Side-chain choices for a nanobody against archaeal elongation factor 1-beta

The surface this nanobody covers on its target, archaeal elongation factor 1-beta, is a set of beta strands together with the chain's C-terminal tail. Aromatic and aliphatic side chains lie there among polar and charged ones.

The target sequence is: MSSGGGRVYVVARVFPKGIEVNLEELKKKIGEVLPKEFQLVKIEEEPIAFGLKALKVHVVIPEETTGGTEPLERAISSIDDVSQVEVIYITRMFV

The starting nanobody sequence is: EVQLVESGGGVVQPGGSLRLSCAASGSISDIVMMYWYRQAAGIERELIATIFVSGYTEYVDSVKGRFTISRDNSENTMYLQMNSLRAEDTGLYYCAATTLSDYQMRVYWGQGTLVTVSS

Modelled complex:
Amino acid sequence: MSSGGGRVYVVARVFPKGIEVNLEELKKKIGEVLPKEFQLVKIEEEPIAFGLKALKVHVVIPEETTGGTEPLERAISSIDDVSQVEVIYITRMFV
Amino acid sequence: EVQLVESGGGVVQPGGSLRLSCAASGSISDIVMMYWYRQAAGIERELIATIFVSGYTEYVDSVKGRFTISRDNSENTMYLQMNSLRAEDTGLYYCAATTLSDYQMRVYWGQGTLVTVSS
């Protein structure tokens, strides 16, 4: 537990390239590409259209992260099966 | 809403052990993190341990190696195992939980359980 800097809770919506993408493999890849200082909380599936689902990725990151959410977005976007990453929620944690 | 009820506090000699429990009820599926805090008289409440819904845990340096936070696999109960207790561990211990629902983050607190370490 750090007594220094605060934390930020982030939810990123991740769009796979198509319905053929294996979502369980994609969730695993997302966990593997995150910077070590980012703590994965959970990944939820979100229906978008018939057959297509997005993933909502919940992550806690240090408030002082250089570039804010940019490193998170870049890491997830580096995955071949990912079409788009959209940060949909950010809040400072006070606990 | 979430309700949290702590139990397991008591009086113990230095070097002893206690196990605290935190029972959660209500909208527990919305919980994303749970915590243990403590507060000694006249001092600001201190976060001492965190458990993420993923199972990842964190501790402040003063309790590392002595305290262990854990959760019951089937439900709704979080624990704090406290070993090698010292006089400075005396205080009121609170359970807290962060929920996220409809992009609203809320924090809920228990009422606390008293731990007294005295010789």

All structures and effects on binding here are computed, so treat them as plausible estimates rather than measurements. Numbering runs sequentially along each chain and follows no antibody scheme. Mutations are always in the binder, mostly in its three variable loops, CDR1 to CDR3. Each variant is compared with the best design so far, called the reference, which is initially the starting nanobody.

We begin with V32L in CDR1 and Y56N in CDR2. Val32 rests against the target's Tyr9 and Val41, and Tyr56 against its Gln39. With both mutations, the reference is predicted to remain the better binder. Leu32 keeps Tyr9 but loses Val41, while Asn56 still meets Gln39. Either a poorer fit of leucine or the loss of the aromatic ring could be responsible.

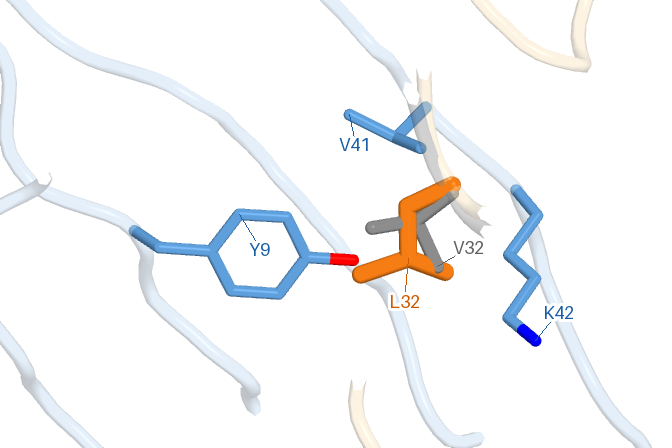
V32L is shown with the old side chain in gray, the new in orange, and target residues Tyr9, Val41 and Lys42 in blue. Each close-up shows one of several predicted models, with close polar atoms joined by dashes; the discussion ignores those that don't recur across predictions.

T98E and V107L both lie in CDR3. Thr98 only grazes the target's terminal Val95, while Val107 sits against it. Here the mutations raise predicted binding, and the variant becomes the reference. Glu98 lies along target Met93 and Phe94 and hydrogen bonds to the Phe94 backbone, and Leu107 covers Phe94 and Val95. The binder's Leu47 and Met105 also gain contacts with this tail. Longer side chains probably hold it more fully, though we cannot divide the credit.

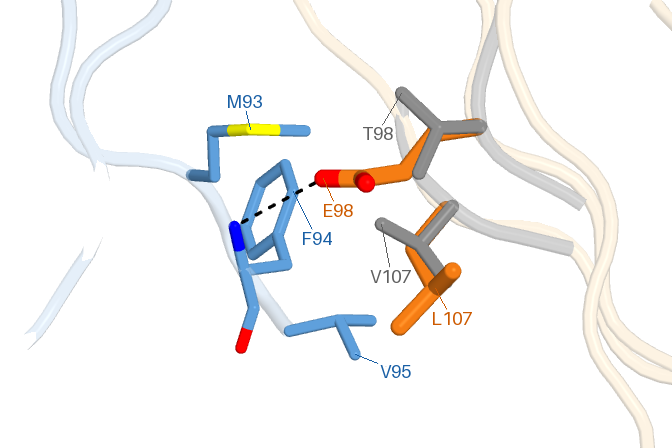
T98E and V107L are shown with target Met93, Phe94 and Val95.

Now take F52Y in CDR2 with L100V in CDR3. Phe52 contacts the target's Gln39, Val41 and Val60, and Leu100 its Tyr9 and Tyr89. If these mutations are introduced, binding is expected to weaken greatly. Tyr52 hydrogen bonds to target Arg7 but leaves Val60, Val100 falls short of Tyr89, and the binder's Glu98 and Met105 lose interactions with target Phe94. The new hydrogen bond apparently cannot repay these losses.

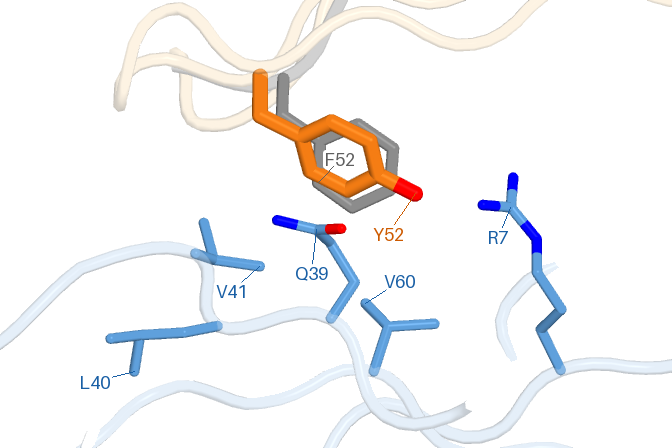
F52Y is shown with target Arg7, Gln39, Val41 and Val60.

Y56G removes the ring that lies against target Gln39. The reference is predicted to bind better than this variant. Gly56 hardly reaches Gln39, which suggests that the ring supplies useful packing, although glycine may also loosen the loop.

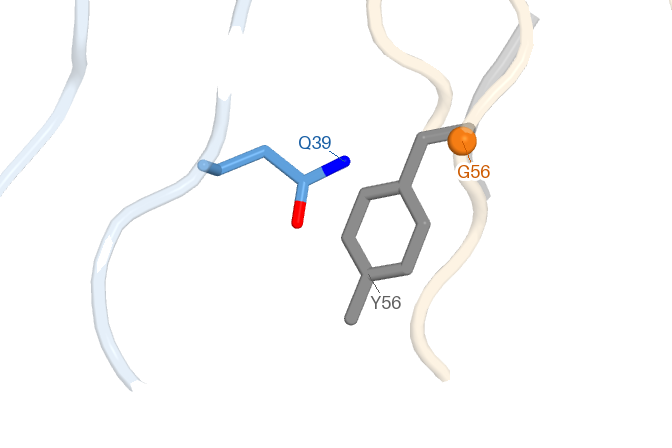
Y56G is shown with target Gln39.

E58L replaces the CDR2 glutamate that forms a salt bridge with target Arg7. Here the mutation sharply lowers computed binding. The variant cannot be placed reliably on the target, so its contacts are unknown. Leucine has no charge to offer arginine, making the missing salt bridge the likely cause.

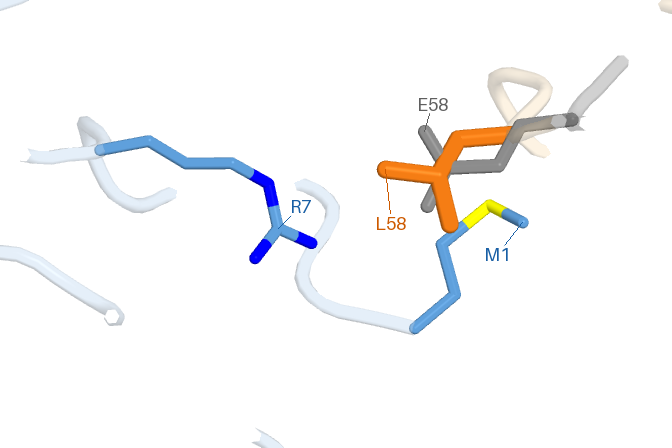
E58L is shown with target Met1 and Arg7.

F52Y returns, paired with Y59V in CDR2. Phe52 touches target Gln39, Val41 and Val60, whereas Tyr59 has no consistent partner in the reference. If this pair is introduced, binding is expected to weaken. Tyr52 keeps its neighbors and hydrogen bonds to target Arg7, and Val59 makes no lasting contact. Yet the binder's Glu98 and Met105 lose hold of target Phe94. Both Tyr52 variants disturb the tail, which casts suspicion on the hydroxyl without isolating it.

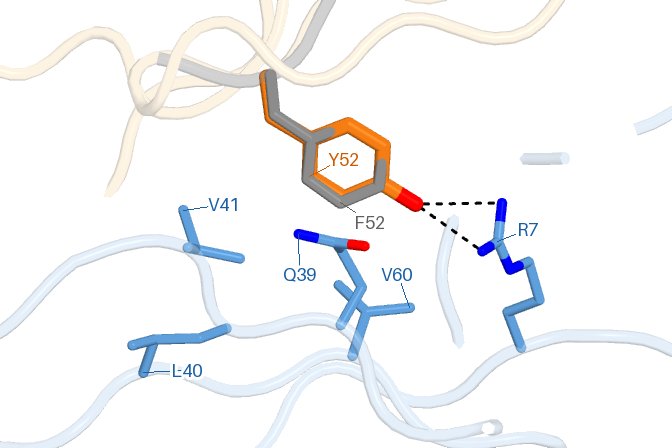
F52Y is shown among target Arg7, Gln39, Leu40, Val41 and Val60.

L100F puts a ring where leucine meets the target's Tyr9 and Tyr89. This variant is predicted to outperform the reference, and takes its place. Phe100 retains both tyrosines and also reaches target Val11 and His58, so the broad ring probably covers the strands better. Elsewhere, the binder's Met33 and Phe52 gain target Arg7, and its Ser54 hydrogen bonds to Gln39. In exchange, Phe52 leaves target Val41 and Val60, and binder Leu47 leaves Val95.

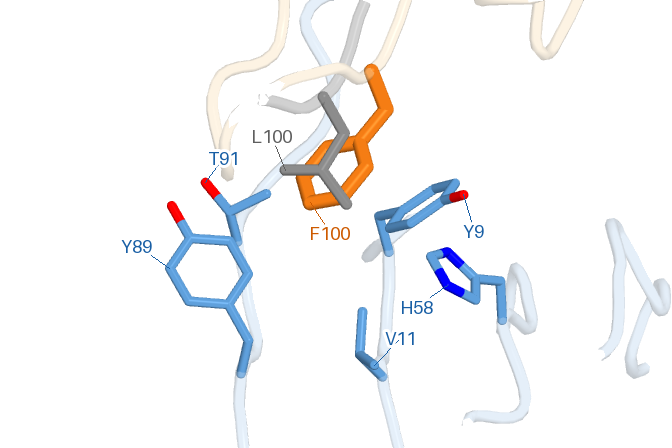
L100F is shown with target Tyr9, Val11, His58 and Tyr89.

Next come S54D and F100Y. Ser54 hydrogen bonds to target Gln39, and Phe100 occupies the patch just described. Here modelled binding drops steeply. Tyr100 keeps the same partners, but Asp54 loses the hydrogen bond and merely brushes target Gln39 and Leu40. Other losses include a hydrogen bond from binder Tyr103 to target Lys56. Aspartate cannot donate a hydrogen bond as serine does, and the tyrosine hydroxyl may be awkward to bury, so either could contribute.

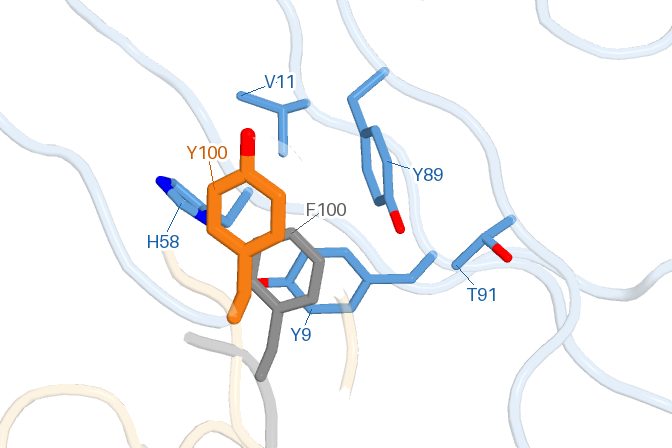
F100Y is shown with target Tyr9, Val11, His58 and Tyr89.

Consider V53T in CDR2 with M105V in CDR3. Val53 touches the target's Val41, and Met105 spans its Tyr9, Thr91, Met93 and Phe94. With these mutations, binding is expected to stay about the same. Thr53 only skims the target and Val105 retains just Phe94, while binder Val32 gains target Met93. The contacts do not explain why so much lost packing is tolerated. The reference stays.

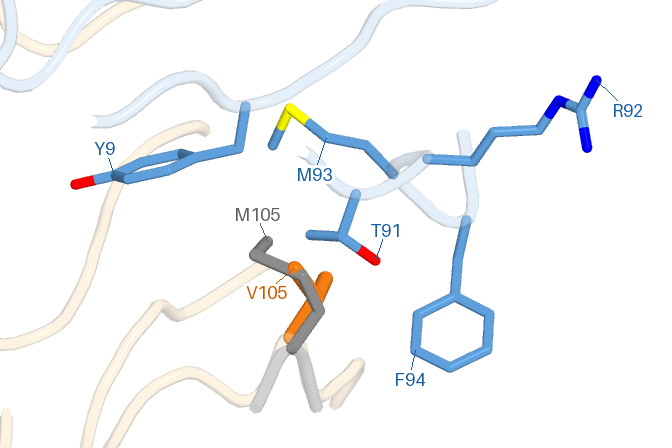
M105V is shown with target Tyr9, Thr91, Met93 and Phe94.

M105L changes only that methionine, which lies against target Tyr9, Thr91, Met93 and Phe94. The variant is predicted to match the reference, and is not carried forward. Leu105 keeps all those partners, though binder Met33 loses target Arg7. Taken with valine, this suggests that the position accepts several hydrophobic shapes.

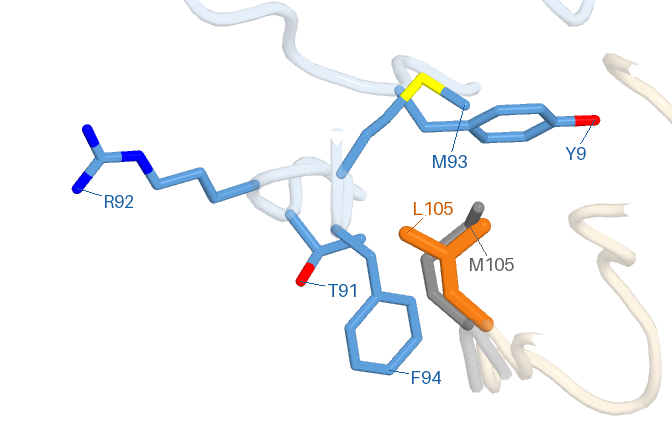
M105L is shown with target Tyr9, Thr91, Met93 and Phe94.

Y56F takes the hydroxyl off the ring that contacts target Gln39. Here predicted binding holds steady, and the reference is retained. Phe56 still rests on Gln39, while binder Met33 again leaves target Arg7. Compare this with glycine: the ring seems to matter, and the hydroxyl seems dispensable.

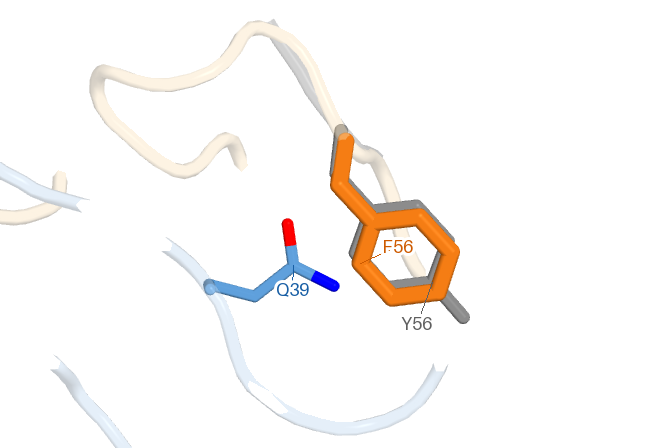
Y56F is shown with target Gln39.

Y35F in CDR1 comes with R106G in CDR3. Tyr35 contacts the target's Val95, and Arg106 scarcely meets its Phe94. If both are introduced, binding is expected to improve, so this becomes the reference. The mutated positions keep the same contacts, but binder Glu98 adds a hydrogen bond to the Val95 backbone, and binder Val32 reaches target Met93. Removing the hydroxyl, the arginine or both may let the tail settle more closely.

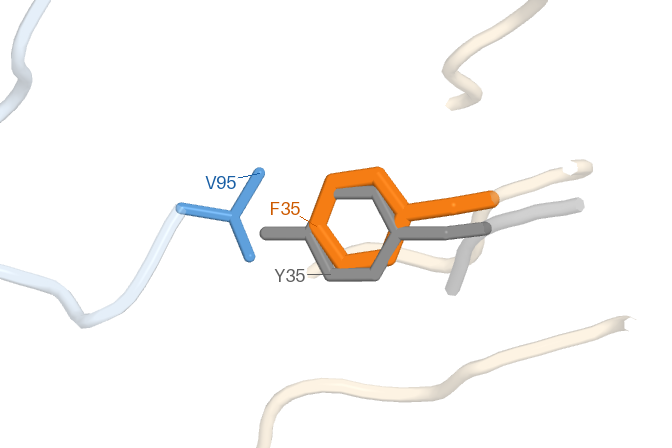
Y35F is shown with target Val95.

F100I substitutes a branched aliphatic side chain for the ring on target Tyr9, Val11, His58 and Tyr89. The reference is predicted to be the better binder by far. Ile100 reaches only Tyr9, and the binder's Tyr103 and Met105 lose target Lys56 and Tyr9, respectively. Like valine, isoleucine branches near the backbone and seems to lack the reach this patch needs.

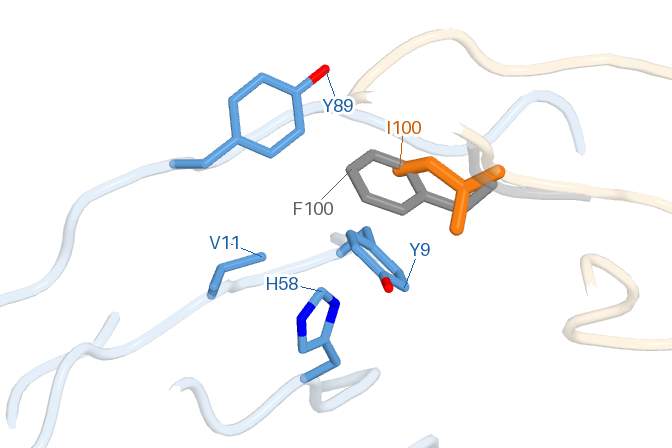
F100I is shown with target Tyr9, Val11, His58 and Tyr89.

Now consider E58Y with Y103F in CDR3. Glu58 pairs with target Arg7, while Tyr103 hydrogen bonds to target Lys56 and holds Tyr89 through packing and a backbone hydrogen bond. Here computed binding falls greatly. Tyr58 finds no stable partner, and Phe103 keeps Tyr89 but loses Lys56. Given E58L, the lost salt bridge could suffice, so the value of the Tyr103 hydroxyl remains uncertain.

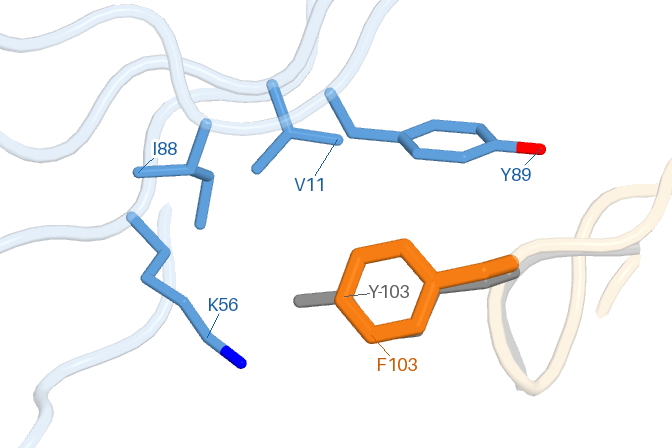
Y103F is shown with target Val11, Lys56, Ile88 and Tyr89.

E98W and G106L both add bulk to CDR3. Glu98 lies on target Met93 and Phe94 and hydrogen bonds to the backbone of Phe94 and Val95, while Gly106 just grazes Phe94. With these mutations, binding is expected to be much weaker. Trp98 keeps those interactions except the bond to Val95, and Leu106 has no persistent contact. The binder's Tyr37 gains Val95, but its Val32 and Met105 lose Met93 and Phe94, respectively. Crowding or a changed loop shape may unsettle the tail.

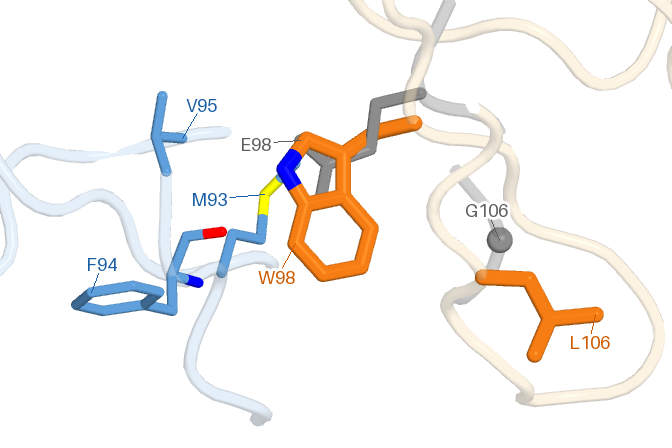
E98W and G106L are shown with target Met93, Phe94 and Val95.

F35L and V53N alter residues that touch target Val95 and Val41, respectively. The reference is predicted to bind better. Leu35 still meets Val95, now joined by binder Met33, but Asn53 hardly reaches Val41. Asparagine may suit that nonpolar neighbor poorly, yet the Thr53 variant tolerates a similar loss, so the missing ring at position 35 is also a candidate.

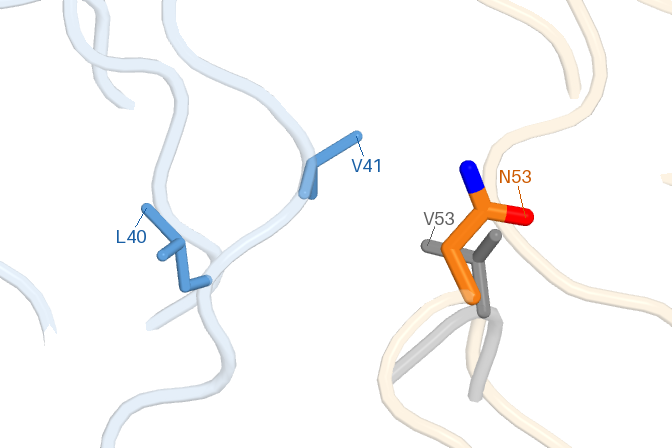
V53N is shown with target Leu40 and Val41.

F35R and E58R place arginines where Phe35 contacts target Val95 and Glu58 pairs with target Arg7. Here the mutations lower predicted binding severely. Arg35 still touches Val95, but binder Leu107 loses it, and Arg58 brings a positive charge close to Arg7. Exchanging attraction for repulsion probably contributes, consistent with the other replacements of Glu58.

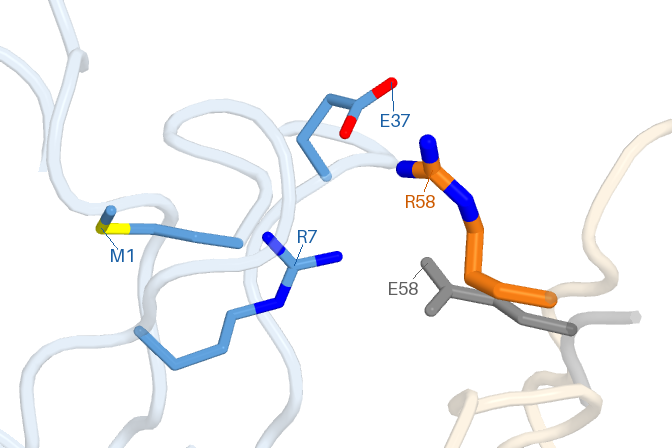
E58R is shown with target Met1, Arg7 and Glu37.

The best design overall carries Y35F, T98E, L100F, R106G and V107L. It is predicted to bind far better than the start, with a confidently modelled interface.

Its sequence is: EVQLVESGGGVVQPGGSLRLSCAASGSISDIVMMFWYRQAAGIERELIATIFVSGYTEYVDSVKGRFTISRDNSENTMYLQMNSLRAEDTGLYYCAAETFSDYQMGLYWGQGTLVTVSS

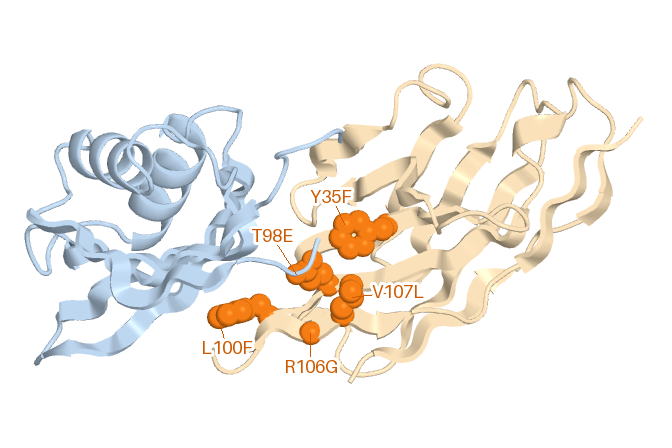
The whole final complex is shown with the target in pale blue, the binder in pale orange, and side chains that differ from the start as orange spheres.

What does this target want from a binder? The clearest predictions favor glutamate at binder position 58, opposite target Arg7, and phenylalanine at 100, across target Tyr9, Val11, His58 and Tyr89. They also favor an aromatic ring at 56, against target Gln39. Along the target's tail, they favor the binder's Glu98 for backbone hydrogen bonds and Phe35 and Leu107 for packing, with Gly106 alongside, although these mutations are only assessed in pairs. Paired evidence likewise supports keeping the binder's Val32, Phe52, Ser54 and Tyr103, while position 105 accepts methionine, leucine or valine.

The predictions argue against removing or reversing the charge at binder position 58, against beta-branched residues at 100 and against glycine at 56. With less certainty, they disfavor added hydroxyls at 52 and 100, aspartate at 54, and tryptophan at 98 combined with leucine at 106.